The target is a head-tail connector protein from Erwiniaceae.

Target sequence: MILKIAAIKQQLRLEEDDTNEDSLLEAIGMAAESRTATLLNRPIYASESERPDGDDVGMVATADLRLAMLMLVSHFYEHRSSVSDFEQTATPMAYEWIVRPYRFIPL

Starting minibinder sequence: SRYEYRRRLQALQNAMLIYYRIWLRSGDIEALEKVMDVVRELLNMPGLSEEMREILEEFLEELEEKKAEAEAEAAQ

Every structure and outcome described here comes from computation, and none from an experiment.

The first trial makes Q13E in helix 1 of the binder, where Gln13 only grazes the target's Gln11 and Arg13. Predicted binding deteriorates versus the parent, meaning the best design so far, and the mutation is dropped. Glu13 forms a salt bridge with target Arg13, but binder Met16 loses its packing against target Leu67. The new charge pair may not repay that lost hydrophobic contact.

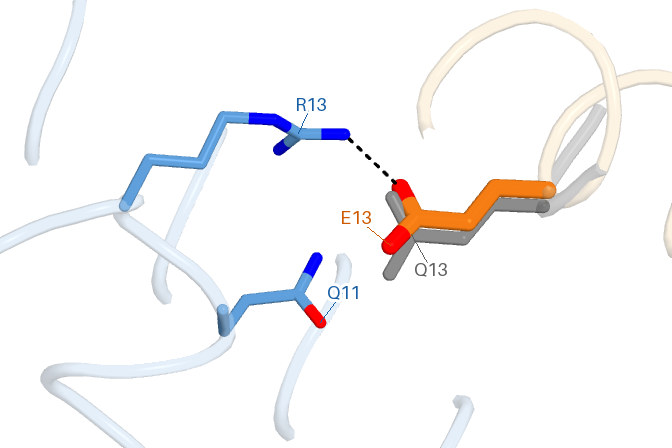
Q13E beside target Gln11 and Arg13, with the old side chain in gray, the new one in orange and target residues in blue. Here and below, any dashes link polar atoms that lie close in one sampled model; the description keeps to bonds found in a majority of the models.

Trial 2 makes R21V, also in helix 1, where the binder's Arg21 lies against target Trp97. The variant shows neither gain nor loss in predicted binding, so the parent stays. Val21 still packs on Trp97 and also meets target Ala94. This patch seems to ask only for nonpolar surface, which either valine or the stem of arginine can supply.

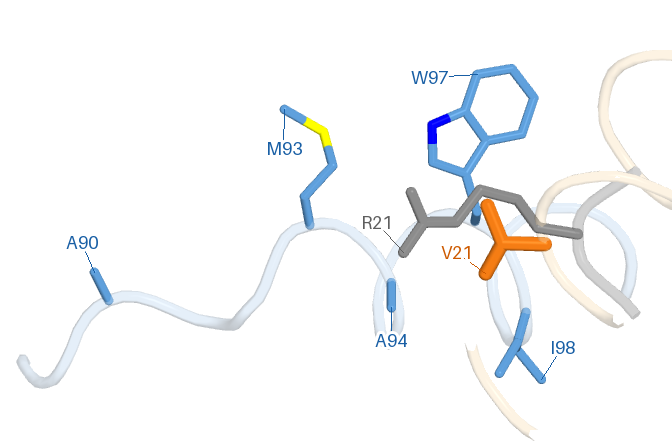
R21V with target Ala90, Met93, Ala94, Trp97 and Ile98.

Trial 3 makes F59T in helix 3. The binder's Phe59 rests on target Ala63, Asp64 and Leu67. Predicted binding goes down sharply, and the mutation is discarded. The complex can no longer be modelled with confidence, so there are no new contacts to read. Threonine is probably too small and polar to cover the surface that the ring covers.

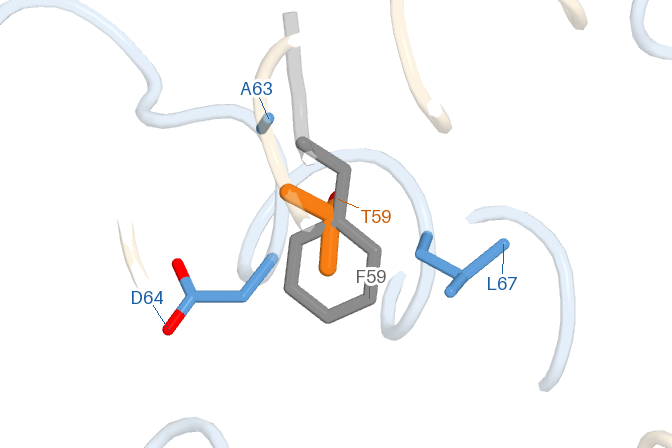
F59T with target Ala63, Asp64 and Leu67.

Trial 4 makes E51A near the start of helix 3, where binder Glu51 packs against target Lys4, Ala6 and Ala7. Modelled binding improves, and this variant becomes the parent. Ala51 keeps all three neighbors, and binder Glu54 gains a salt bridge with Lys4. A methyl group likely fits against the two alanines better than a long, charged side chain, and may let Glu54 reach its partner.

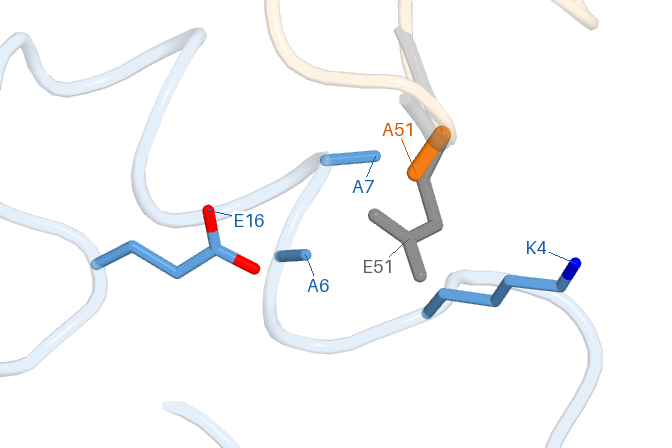
E51A with target Lys4, Ala6, Ala7 and Glu16.

Trial 5 makes E62R in helix 3. Binder Glu62 packs on target Thr62 and Ala63 and hydrogen bonds to the backbone of Ala63 and Asp64, although it sits close to the like charge of Asp64. The mutation is predicted to weaken binding and is not kept. Arg62 touches Thr62 and hydrogen bonds to target Tyr102, but the backbone bonds are gone. A carboxylate suits the exposed amide groups at the start of a helix, and this probably matters more than the nearby repulsion.

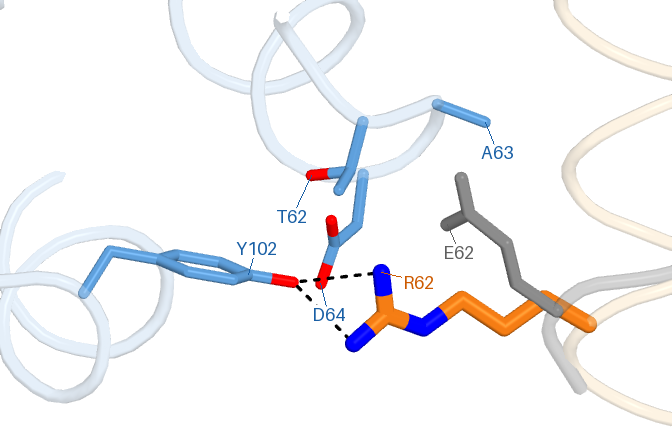
E62R with target Thr62, Ala63, Asp64 and Tyr102.

Trial 6 makes S49Y in the loop before helix 3. Binder Ser49 packs on target Gln10 and hydrogen bonds to it through both backbone and side chain. Computed binding is higher, and the variant becomes the parent. Tyr49 keeps the backbone bond, packs on target Lys9, Gln10 and Glu16, and hydrogen bonds to the backbone of target Leu14 and Glu16. The ring appears to fill space that serine leaves open, while carrying a hydroxyl out to the target's loop.

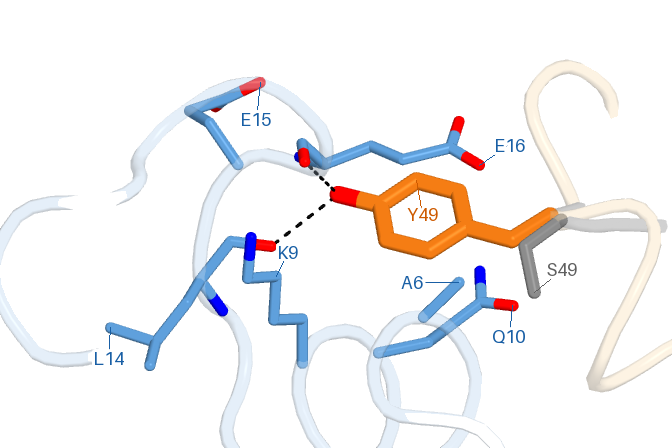
S49Y with target Ala6, Lys9, Gln10, Leu14, Glu15 and Glu16.

Trial 7 makes Y3P/L9F/I18H/R21V, all in helix 1. Binder Tyr3 and Ile18 have no steady contact with the target, Leu9 brushes target Gln10, and Arg21 packs on target Met93 and Trp97. Predicted binding improves over the parent, and all four mutations are carried forward. Pro3 and His18 make no steady contact either, Phe9 packs on target Gln10, and Val21 lies on target Ala94 and Trp97. The binder's own Gln10 also gains a hydrogen bond to target Arg13. Fuller packing by Phe9 is a plausible contributor, since R21V alone was neutral earlier, but the credit cannot be assigned.

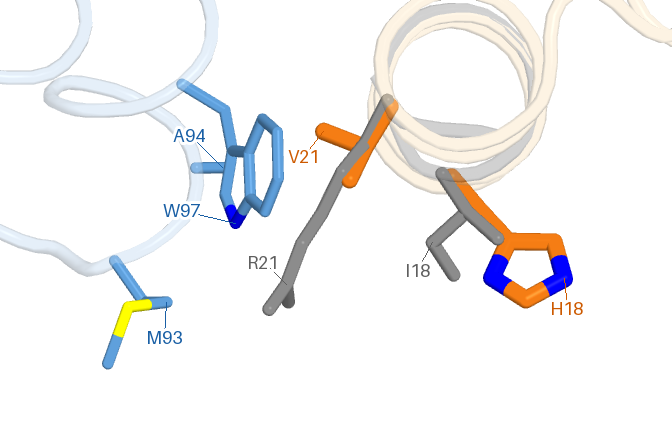
R21V and I18H with target Met93, Ala94 and Trp97.

Trial 8 makes R6E/F9M/F59K/K66L. In the binder, Arg6 packs on target Arg13 and pairs with target Glu15, Phe9 lies on target Gln10, Phe59 covers target Ala63, Asp64 and Leu67, and Lys66 has no steady contact. The variant is predicted to bind far worse and is dropped. No reliable binding arrangement emerges. Losing the ring at 59 is a suspect, given F59T, but so is placing a negative charge at 6, where the partner was a glutamate.

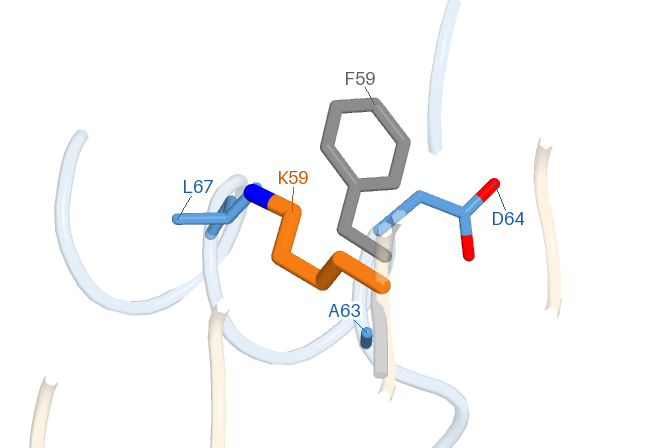
F59K, laid onto the parent's pose, with target Ala63, Asp64 and Leu67.

Trial 9 makes Q13V/L48I/A51N/F59M. Binder Gln13 hydrogen bonds to target Gln11, and Leu48, in the loop, skims target Gln10. Binder Ala51 sits on target Lys4, Ala6 and Ala7, and Phe59 on target Ala63, Asp64 and Leu67. Predicted binding goes down, and the parent is retained. Ile48, Asn51 and Met59 keep their predecessors' neighbors, but Val13 has no steady contact. Binder Glu54 loses its salt bridge to target Lys4, while binder Arg2 gains packing on target Glu15. The lost polar contacts could explain the decline, though no single mutation is isolated.

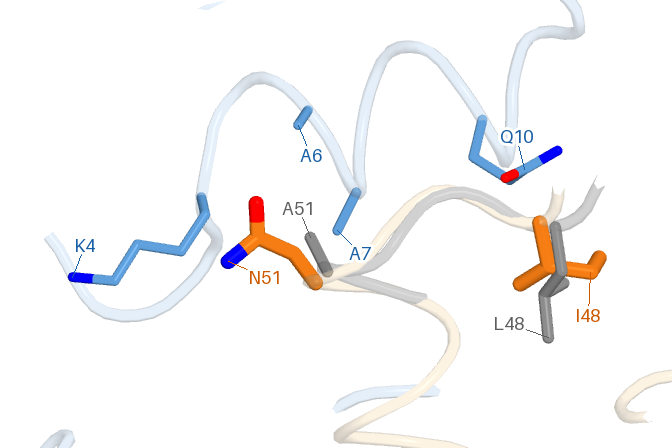
A51N and L48I with target Lys4, Ala6, Ala7 and Gln10.

Trial 10 makes L17F/Y49F/I55H/L56M. Binder Leu17 packs on target Met71, and Tyr49 lies on target Lys9, Gln10 and Glu16 while bonding to the loop backbone. Binder Ile55 rests on target Arg66 and Leu67, which Leu56 only just reaches. Modelled binding deteriorates, and the set is discarded. Phe17 adds contacts with target Leu67 and Ile98, His55 adds target Ala63, and binder Met52 reaches target Ala7, while Met56 remains marginal. Phe49, lacking a hydroxyl, loses the bonds to target Leu14 and Glu16. That loss, or a polar histidine against Leu67, may outweigh the extra packing.

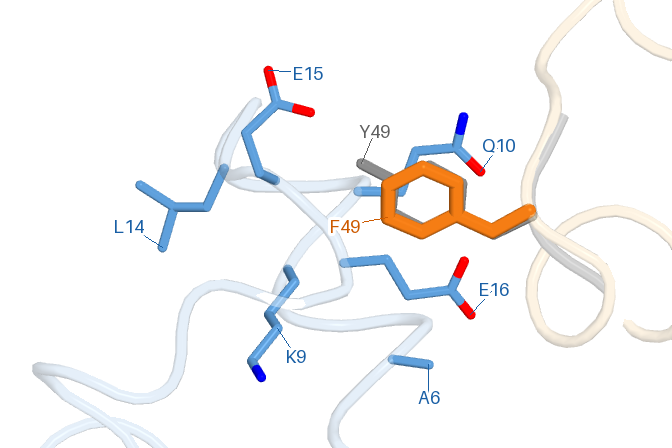
Y49F with target Ala6, Lys9, Gln10, Leu14, Glu15 and Glu16.

Trial 11 makes L17N/R25K/M52K/F59Y. Binder Leu17 touches target Met71, Arg25 touches target Trp97, Met52 packs on target Gln10, Gln11 and Leu70, and Phe59 covers target Ala63, Asp64 and Leu67. These mutations are expected to make binding no different, so the parent stays. Asn17, Lys25 and Tyr59 keep the same partners. Lys52 stays on Gln10 and gives up Leu70, and it hydrogen bonds to Gln11 while binder Gln13 loses its own bond there. Tyrosine seems able to preserve the ring's role at 59, although gains and losses could be cancelling.

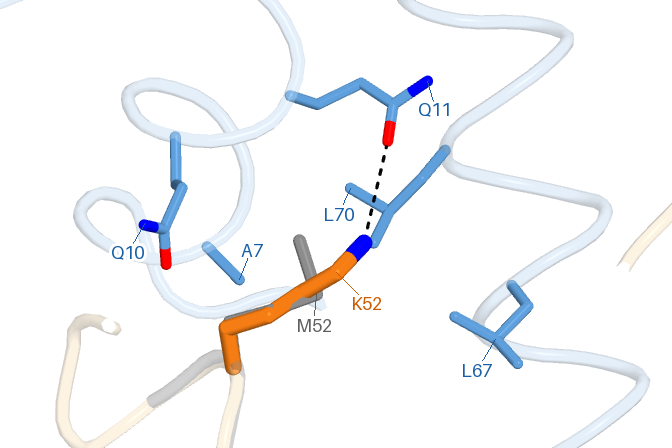
M52K with target Ala7, Gln10, Gln11, Leu67 and Leu70.

Trial 12 makes F9Y/R25K/A51S/M52L. Binder Phe9 packs on target Gln10, Arg25 on target Trp97, Ala51 on target Lys4, Ala6 and Ala7, and Met52 on target Gln10, Gln11 and Leu70. Computed binding is lower, and none is kept. Lys25 holds Trp97, but Tyr9 only grazes Gln10 and Gln11, and Leu52 retains only Gln10. Ser51 gains a hydrogen bond to the Ala7 backbone and loses Ala6. Thinner packing at several positions is the likely cause.

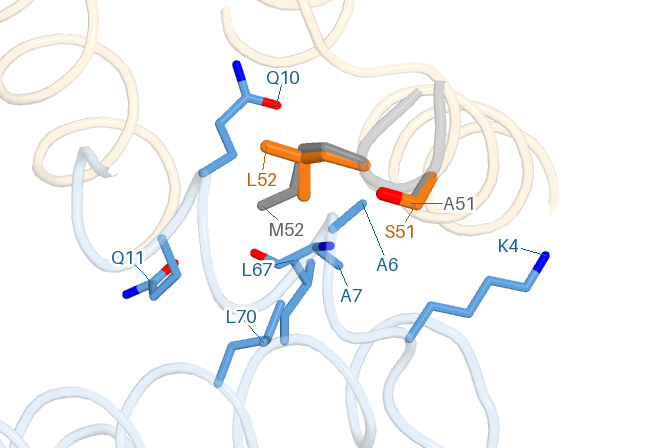
A51S and M52L with target Lys4, Ala6, Ala7, Gln10, Gln11, Leu67 and Leu70.

Trial 13 makes A51F, replacing the binder's methyl group against target Lys4, Ala6 and Ala7. Predicted binding deteriorates greatly versus the parent, which is retained. Phe51 touches Lys4 and Ala7 but not Ala6. Binder Leu56 gains packing on target Leu67, yet binder Glu54 loses its salt bridge to Lys4 and binder Gln10 its bond to target Arg13. The ring is probably too bulky for this close approach and disturbs how the binder sits.

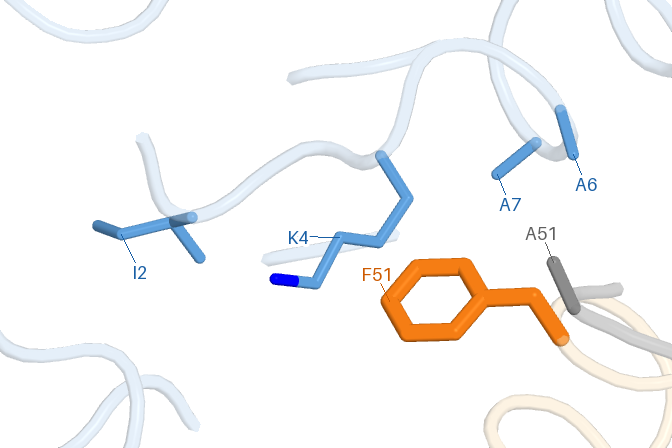
A51F with target Ile2, Lys4, Ala6 and Ala7.

Trial 14 makes L17E/L48G/E58D/E62D. Binder Leu17 lies on target Met71, and Leu48 skims target Gln10. Binder Glu58 packs on target Ala63 and pairs with target Arg66, while Glu62 bonds to the backbone of target Ala63 and Asp64. The variant is predicted to bind worse and is dropped. Glu17 still meets Met71, Gly48 has no steady contact, and both aspartates lose their polar bonds and barely reach Ala63. Also lost are the links from binder Arg6, Leu24 and Tyr49 to target Glu15, Trp97 and Lys9, respectively. Aspartate keeps the charge but seems too short here, though the other mutations may share the blame.

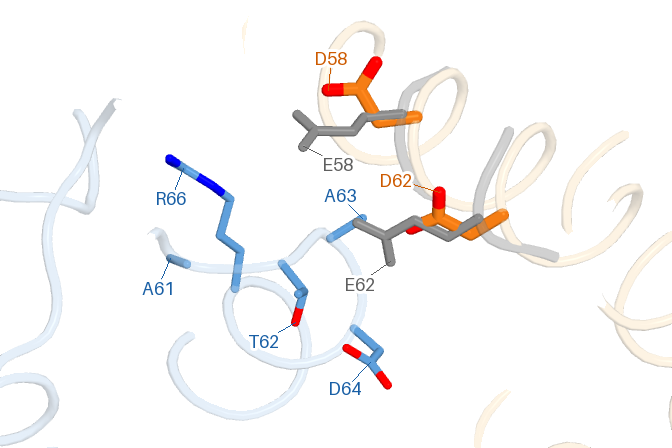
E62D and E58D with target Ala61, Thr62, Ala63, Asp64 and Arg66.

Trial 15 makes Q10E in helix 1, where the binder's Gln10 hydrogen bonds to target Arg13. Predicted binding stays put, and so does the parent. Despite its opposite charge, Glu10 makes only faint contact with Arg13. The original hydrogen bond apparently contributes little.

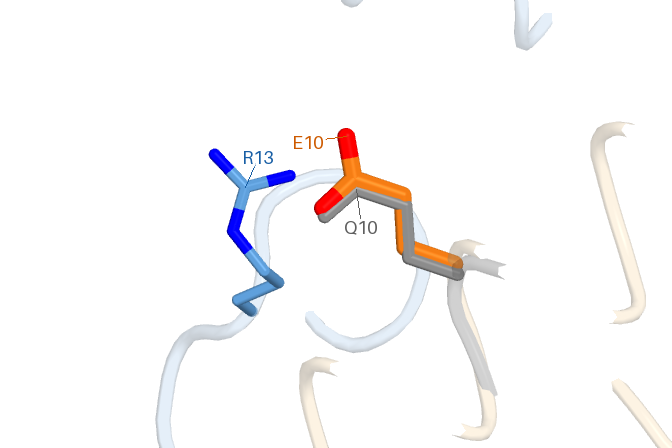
Q10E with target Arg13.

Trial 16 makes L17R in helix 1, at the binder leucine that packs on target Met71. Modelled binding remains comparable, and the mutation is not adopted. Arg17 packs on target Met71 and Ala94, and binder Leu56 gains contact with target Leu67. The arginine's hydrocarbon stem can probably stand in for leucine, which suggests a tolerant position.

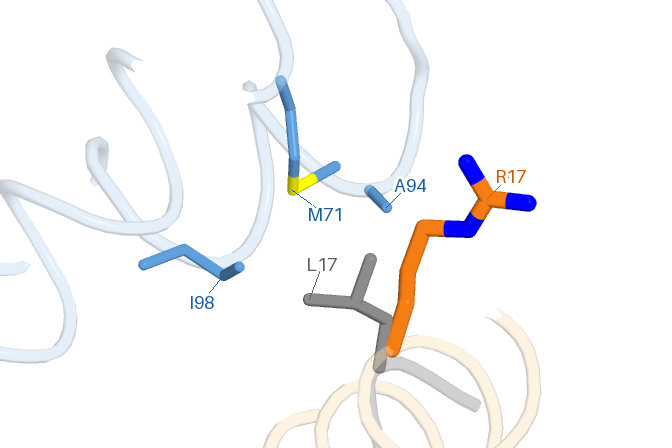
L17R with target Met71, Ala94 and Ile98.

Trial 17 makes E58I in helix 3, where binder Glu58 packs on target Ala63 and forms a salt bridge with target Arg66. The mutation is expected to leave binding about the same, and the parent is kept. Ile58 holds Ala63 without the salt bridge, and binder Gln10 loses its bond to target Arg13. Binder Ile55 and Leu56 gain packing on target Ala63 and Leu67, respectively, which may offset those losses.

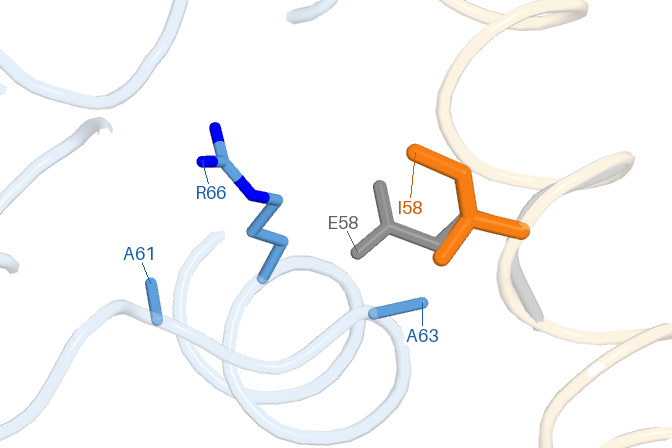
E58I with target Ala61, Ala63 and Arg66.

The best design overall is the one from trial 7, which carries Y3P/L9F/I18H/R21V/S49Y/E51A. It is predicted to bind far better than the starting design, with a confidently modelled interface.

Final sequence: SRPEYRRRFQALQNAMLHYYVIWLRSGDIEALEKVMDVVRELLNMPGLYEAMREILEEFLEELEEKKAEAEAEAAQ

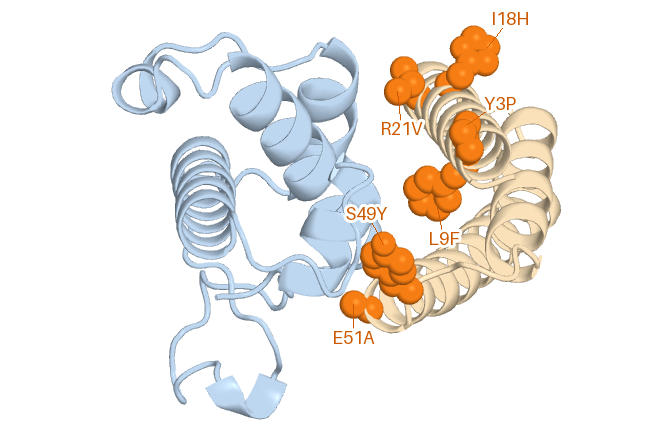
The final complex, with the target in pale blue, the binder in pale orange and the side chains that differ from the start as orange spheres.

The predictions favor a binder that covers the target's nonpolar surface at Leu67, Leu70, Met71, Trp97 and Ile98, here using Met16, Leu17, Tyr20, Val21, Leu24, Met52, Ile55 and Phe59. The clearest preferences lie in helix 3 and the loop before it. Binder position 59 favors an aromatic ring over target Ala63, Asp64 and Leu67. Position 51 favors alanine against target Ala6 and Ala7, with Glu54 nearby to pair with target Lys4. Position 49 favors tyrosine, which both packs and bonds to the backbone of target Leu14 and Glu16. Position 62 favors glutamate, long enough to reach the backbone of target Ala63 and Asp64.

Binder positions 10, 17, 21 and 58 each accept a quite different side chain with little predicted change. The predictions argue against bulk at 51, a small polar residue at 59, arginine at 62 and glutamate at 13. Less certainly, because they come only in combinations, lysine at 59, phenylalanine at 49 and aspartates at 58 and 62 are also best avoided. On this target, predicted binding appears to depend more on side chains of the right size and on hydrogen bonds to the backbone than on added opposite charges.